The target is pseudoazurin from Rhodobacterales.

Target sequence: MRIPTNPLRLLSVSLSLGFAPMFAQAEEHRILMLNAAADDAQHTNVFAPDILHIALGDTVTFIPRDEGHNTASKRGMIPEGAEPWNSPMDEEFSVTLTVPGIYGYLCLPHYEMGMVGLIIVGDGDANVQAARKVRHPGAARSAFRALFKEVDTLR

Starting minibinder sequence: MEEIVKEEIYIYKSDEGGYAVKIKLLTKSGITIVAPIMEQDGILFLVLRMVSKKGREFAYMEPVSPNLSKEEKVELIFKVIEEKLDEELKKLQ

Co-folded model of the target and the binder:
């Protein structure tokens, strides 16, 4: 006795891969910590890039390509409500930036030699005037001035 | 045992109270040493940079107790300089 063949083998499973709604994905950006700029060996101790524009909620990862460097946010040069940072030396370090504005940062051992940078989250307008007024020792003063001048040409 | 041929010690009152200390040295072999105590987010750091005549560099940092007197800060900086200079002298040359 045999049960009749089931002609309904056609369990066509429509696999709806329910396409999850895509909110904007946070991106990772990289900043190298270098003993010298790739395009000028006389420009020593640099972040590359030293100006970085990112979207709100993106992550910046500092890569110790050379030894002797860290990254630290500069007091008075991050937007209100943002978390300051100060990385260990010679370690890869990531920061996720959720407050729009301009973020000034530096390498502590090389700050007076001008190893500094800016990260712009969104348009950067929230704190740009306050950040521009912060005073710096040694070569950091002219280095930040040059960075802000470059930011001004990009606006 | 590297001989120091120039020494500058800067001690000044910081904006947050207490004292900021910075030491700059030049060795006989031409190594430049700069060692400030810096504040980052309420934490004091000894930051050390040594650069040879050839441009070879050593950098170092460590946290510093906020309870040190200005004299103890100076003593700490010299102690760390001596230790790191001894350890790194061959690499800097």

No experiments stand behind the structures or binding outcomes described here; all are computed predictions.

The first variant carried Q40Y, in the binder's third strand. Q40 had rested against target A72 and N86 and hydrogen-bonded to the backbone of target S73. The Q40Y variant lost predicted affinity. Tyrosine kept those contacts and reached target L108, but binder D41 left target P84 and binder R49 lost its hydrogen bond to the backbone of target P109. Making room for the large ring may have disturbed the fit elsewhere. The starting design remained the parent, the best design so far and the basis for the next variant.

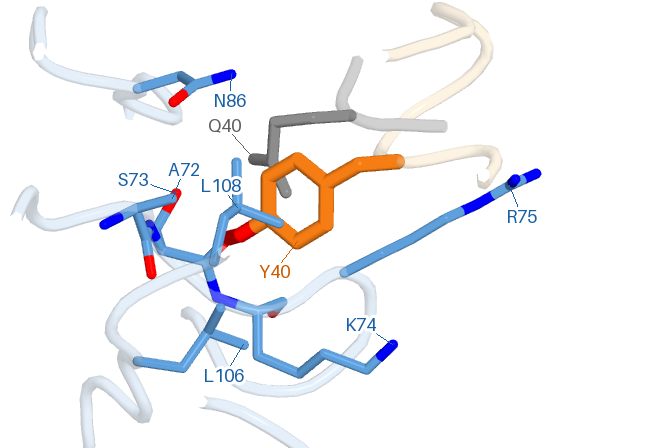
Q40Y near target A72, S73, N86 and L108, with the old side chain in gray, the new one in orange and target residues in blue. Dashes in these pictures mark polar contacts in a single prediction; the text goes by what most predictions agree on, which may be fewer bonds.

E57I changed a fifth-strand glutamate that had lain against target H110 and hydrogen-bonded to it. There was reason to expect that the edit made binding weaker. Isoleucine only grazed target N45 and H110. Binder Q40 gained contact with target L108 as binder V47 lost it, and binder R49 formed a salt bridge with target E112. The gains apparently did not make up for the hydrogen bond, which a hydrocarbon side chain cannot supply.

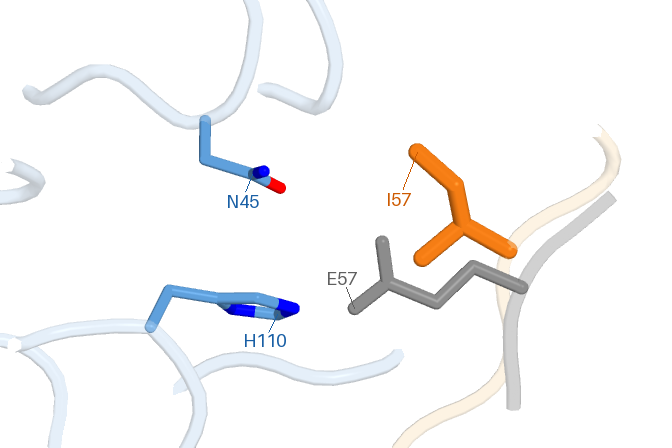
E57I beside target N45 and H110.

E39W replaced a third-strand residue that had no lasting contact with the target. In its presence, modelled binding appeared diminished. Tryptophan found no steady partner either, while neighbouring binder Q40 exchanged target N86 for L108. The bulky ring may have acted indirectly through the strand, but the contacts gave no clear explanation.

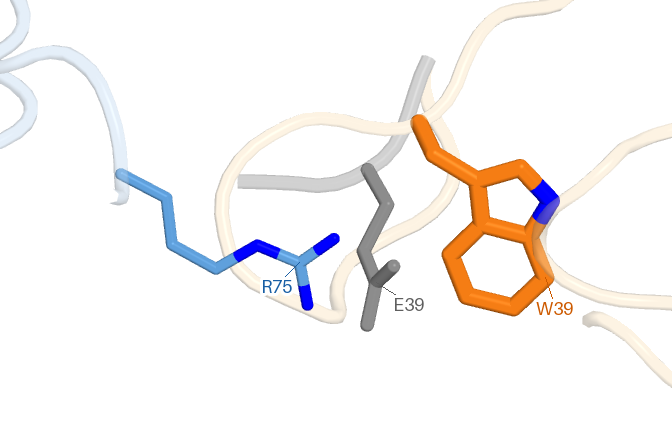
E39W with target R75.

Q40H returned to the glutamine that touched target A72 and N86 and bonded to the S73 backbone. By prediction, this variant should bind more tightly than the parent. Histidine kept the backbone bond and settled against target K74, L106 and L108. Binder D41 moved from target P84 to R75, bonding to its backbone, and binder F45 took over contact with target L108 from binder M38 and V47. A compact polar ring probably combined hydrogen bonding and packing in a space that suited tyrosine less well. This variant became the parent.

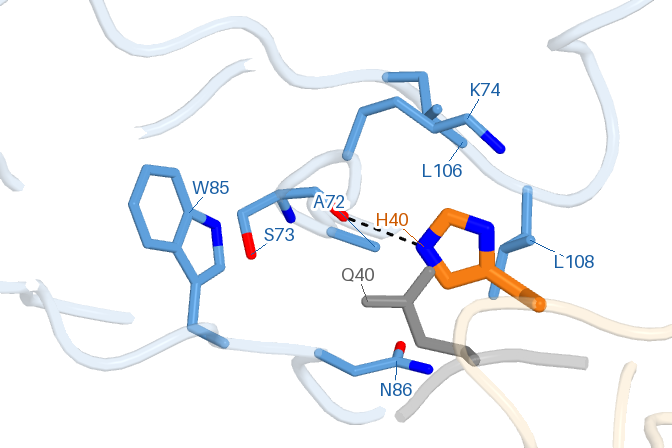
Q40H among target A72, S73, K74, N86, L106 and L108.

A59K put lysine in place of a fifth-strand alanine that sat against target G68. After the edit, the binder was predicted to bind far more loosely. The complex could not be modelled reliably, so no new contacts could be read from it. Glycine has no side chain and lets a partner come very close, which suggests that a long, charged residue had too little room here.

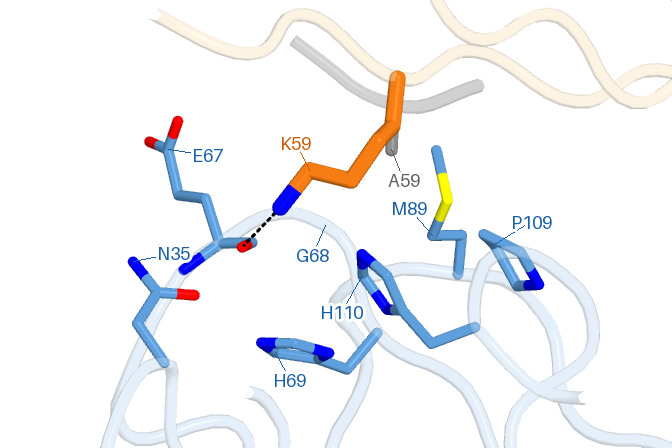
A59K with target G68, H69, P109 and H110.

Y19E altered a second-strand tyrosine with no regular partner on the target. Relative to the parent, it did not appreciably alter the predicted association. Glutamate likewise stayed out of contact. Binder R49 regained its bond to the backbone of target P109 and binder A59 touched that proline, while binder F45 left target L108. These shifts may have offset one another, and the parent stayed as it was.

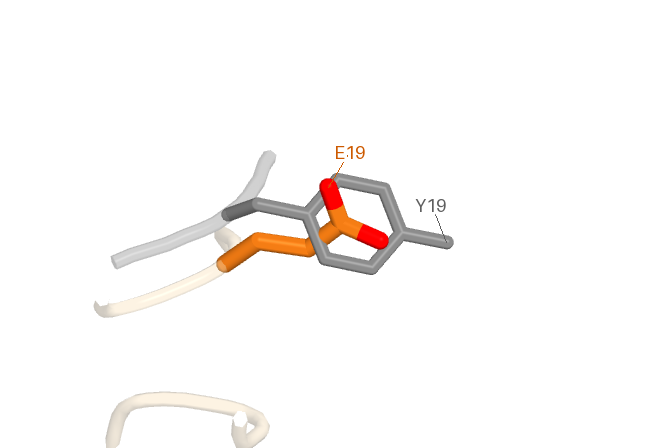
Y19E, with no target residue near enough to be drawn.

D41E lengthened a binder loop residue that had leaned on target R75 and made backbone hydrogen bonds with it. The D41E variant lost a great deal of predicted affinity. Glutamate still touched R75 and bonded to its backbone, but the bond from the binder's own backbone was gone. Binder H40 also lost target K74 and L106, and binder F45 lost target L108, although binder R49 and A59 gained contact with target P109. Since the charge was unchanged, the extra methylene group probably pushed this closely fitted region out of place.

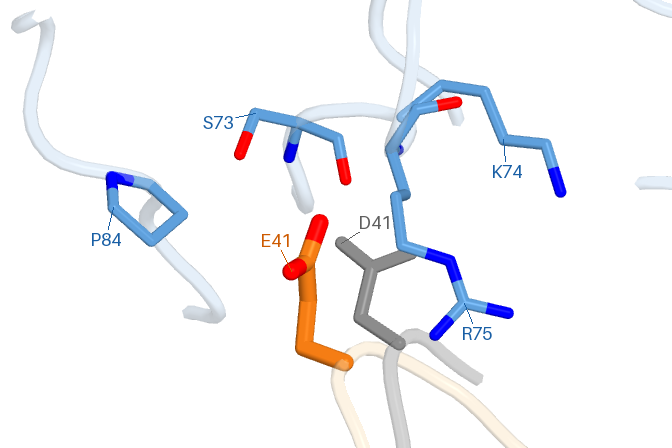
D41E near target S73, K74, R75 and P84.

The next variant combined V47T and V51I in the fourth strand. V47 had touched target P109, whereas V51 had no steady contact. The predictions gave reason to expect stronger binding from the pair. Threonine met both L108 and P109 of the target, and I51 remained out of contact. Threonine keeps valine's branched shape while adding a hydroxyl, and may have sat better against this target loop. Neither edit was tried alone, however, so neither could take the credit. Both were carried forward.

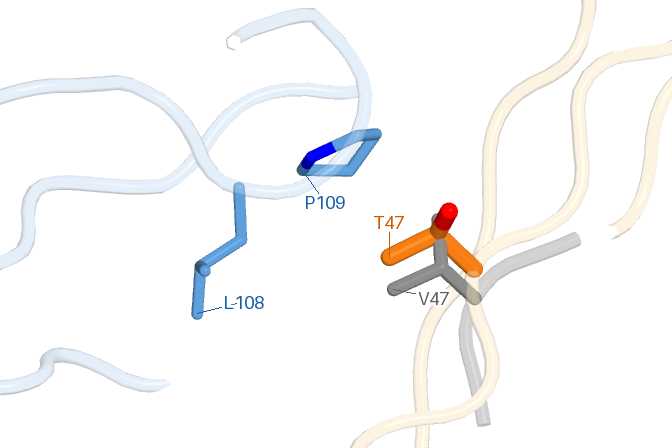
V47T beside target L108 and P109.

E39P revisited the third-strand glutamate that had no stable contact with the target. With proline there, computed binding appeared enhanced. P39 made no steady contact either, and the only change elsewhere was that binder E57 stopped packing against target H110, so the contacts did not explain the result. Proline restricts the backbone as tryptophan cannot, and perhaps steadied the adjacent binder H40 and D41. The edit joined the parent.

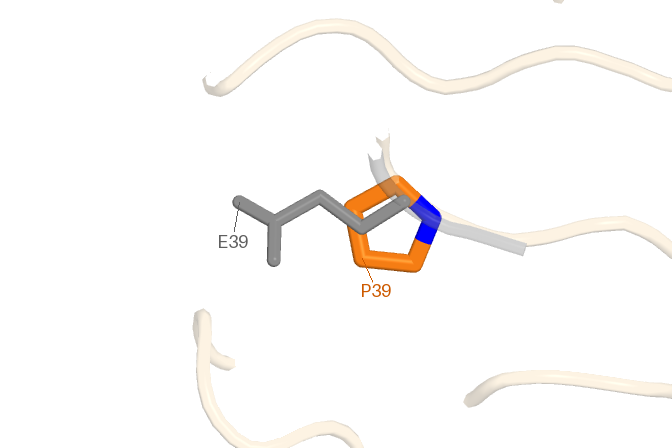
E39P, with no target residue within drawing distance.

M61L changed a fifth-strand methionine that spanned target N70, M89, L108 and P109. The variant was expected to bind about as well as the parent. Leucine lost P109 but held the others, suggesting that an aliphatic side chain of similar size could do much the same job. The parent kept methionine.

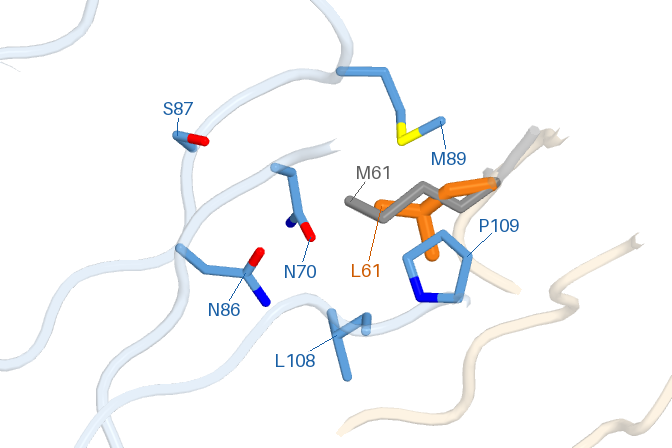
M61L among target N70, M89, L108 and P109.

H40V and D41Q were made together. Binder H40 had bonded to the target S73 backbone and touched K74, L106 and L108. Binder D41, in this parent, lay against target K74 and R75, forming a salt bridge with the former and bonding to the backbone of the latter. After these edits, the modelled binder likely held on much more loosely. Valine retained only target L108, while glutamine turned to target S73, P84 and the W85 backbone, and binder A59 gained target P109. The new hydrogen bonds to S73 and W85 seemed a poor exchange for the hold on K74 and R75, though the cost could not be divided between the edits.

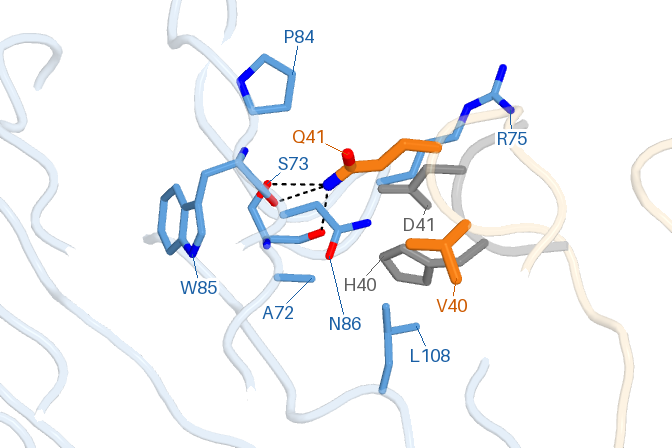
H40V and D41Q with target S73, R75, P84, W85 and L108.

H40Q restored the original glutamine in place of the histidine that engaged target S73, K74, L106 and L108. Relative to the parent, it greatly weakened the predicted association. Glutamine kept the S73 backbone bond and L108 but lost K74 and L106. Binder D41 also lost its salt bridge to target K74 and its packing against K74 and R75. Histidine's value therefore seemed to go beyond the hydrogen bond, to a ring that both packed well and helped position its neighbour.

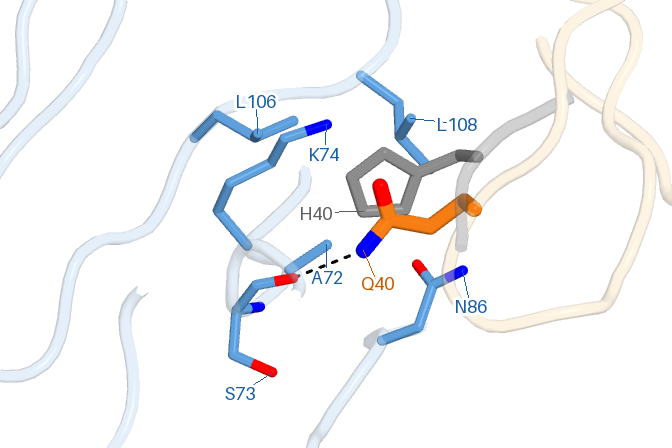
H40Q near target S73, K74, L106 and L108.

M61F introduced an aromatic ring where methionine had contacted target N70, M89, L108 and P109. The M61F variant lost affinity in the prediction. Phenylalanine touched the same residues, and binder A59 added target P109, so no missing contact accounted for the loss. Given that leucine was tolerated, the broad, rigid ring may simply have matched the surface less well than an aliphatic chain.

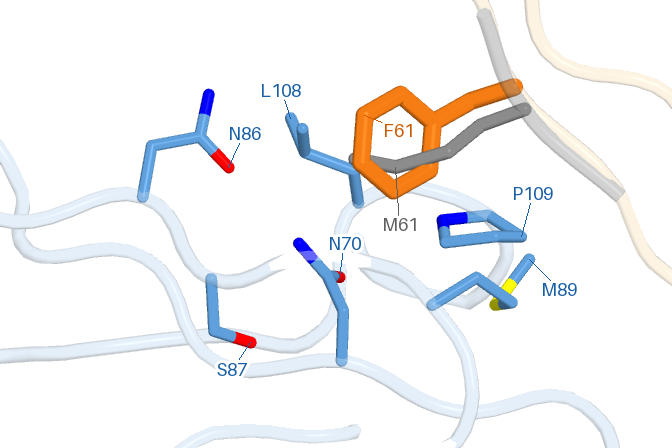
M61F among target N70, M89, L108 and P109.

A59P again replaced the alanine facing target G68. There was reason to expect that it made binding far weaker. Proline still met G68 and also reached target H110, while binder D41 stopped packing against target K74. Proline lacks the backbone NH used in strand pairing and may have distorted the fifth strand or crowded the target. Together with A59K, this suggested a tight spot best served by a small residue with an ordinary backbone.

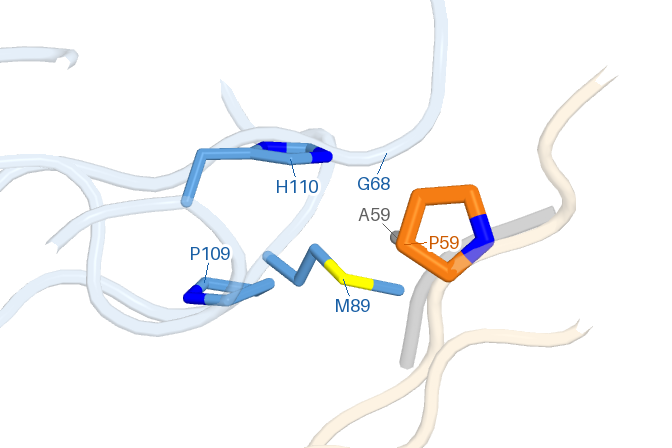
A59P beside target G68, M89, P109 and H110.

Y60I changed a fifth-strand tyrosine that only brushed target M89 and P109. In its presence, predicted binding appeared sharply diminished. Isoleucine brushed the same residues, leaving the result unexplained by contacts. Side chains alternate sides along a strand, so Y60 probably pointed away from binder A59 and M61 and may have supported the binder's own fold.

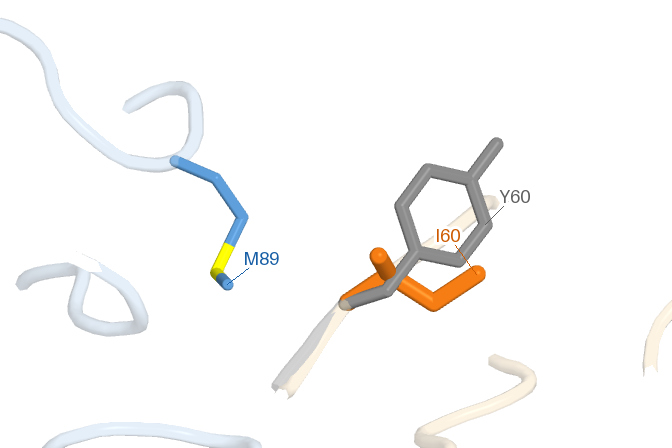
Y60I with target M89.

Y19E was then tried on a parent that had acquired V47T, V51I and E39P since the earlier attempt. The tyrosine still had no steady contact with the target. This time the variant was expected to bind more tightly than the parent. E19 itself stayed out of contact, but in the nearby binder loop D15 met target P137 and E16 formed a salt bridge with target K74. The edit may have repositioned that loop in a way that depended on the intervening changes, which would fit its earlier neutral result. It was carried forward.

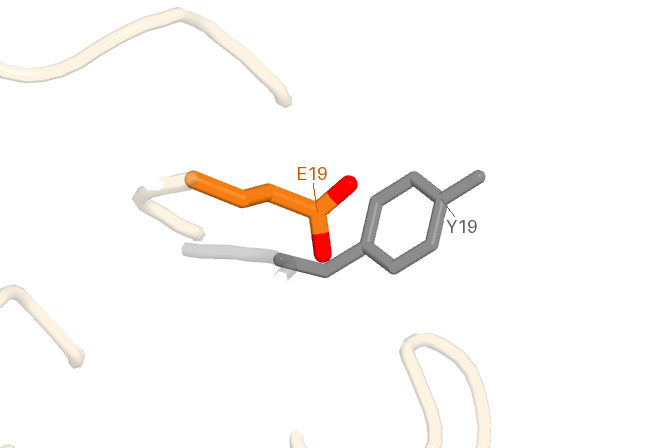
Y19E in the binder's second strand, with no target residue close enough to show.

F45N replaced a fourth-strand phenylalanine that rested on target L108. After the edit, the binder was predicted to bind more loosely. Asparagine only skimmed target N86 and L108, and binder D15 lost target P137. A small polar amide probably could not cover the leucine as the hydrophobic ring had, and F45 was retained.

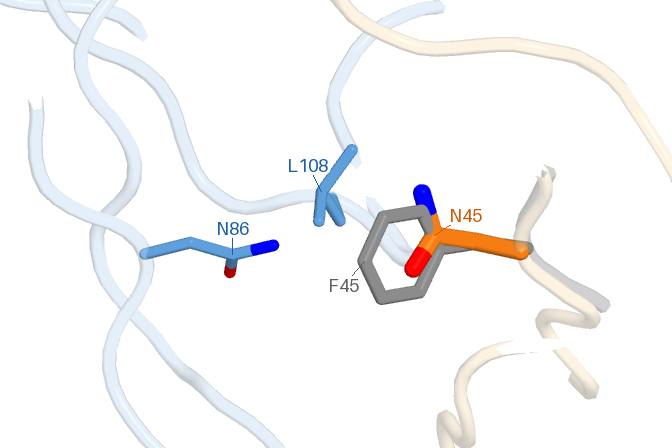
F45N beside target N86 and L108.

The best design overall carried Y19E, E39P, Q40H, V47T and V51I. It was predicted to bind far better than the starting design, and its interface was modelled with confidence.

Final sequence: MEEIVKEEIYIYKSDEGGEAVKIKLLTKSGITIVAPIMPHDGILFLTLRMISKKGREFAYMEPVSPNLSKEEKVELIFKVIEEKLDEELKKLQ

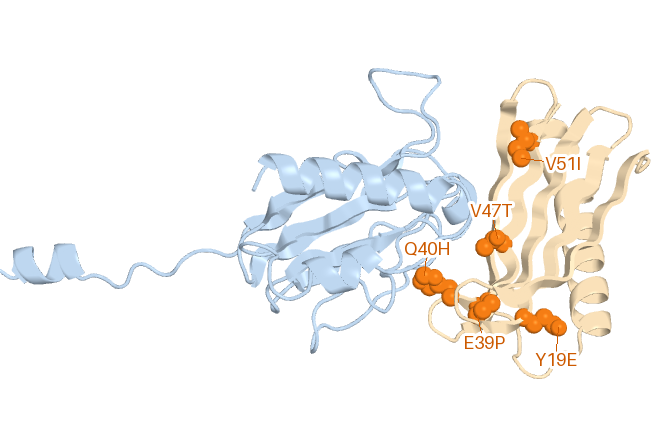
The whole final complex, with the target in pale blue, the binder in pale orange and side chains that differ from the start as orange spheres.

Against this target, the predictions favor histidine at binder position 40 and aspartate at 41. Together they hydrogen-bond to the backbone of the target's S73 to R75 loop, pair with the charge of K74, and pack against L106 and L108. The target patch around M89, L108 and P109 is best covered by a hydrophobic ring at binder 45 and methionine or leucine at 61, with threonine at 47 supported only in combination with isoleucine at 51. Binder 59 is best left as alanine opposite target G68, and 57 as a glutamate that can hydrogen-bond to target H110. Binder E16 and K22 supply complementary charges to target K74 and R75 and to target E112, respectively, while binder R49 lies against target H110 and M113 and binder D15 against target P137, though none of these was edited.

Away from the main contacts, the predictions favor proline at binder 39, tyrosine at 60 and, once the other edits are present, glutamate at 19. They disfavor tyrosine or glutamine at 40, a longer side chain at 41, lysine or proline at 59, tryptophan at 39, asparagine at 45, isoleucine at 57 or 60, and phenylalanine at 61.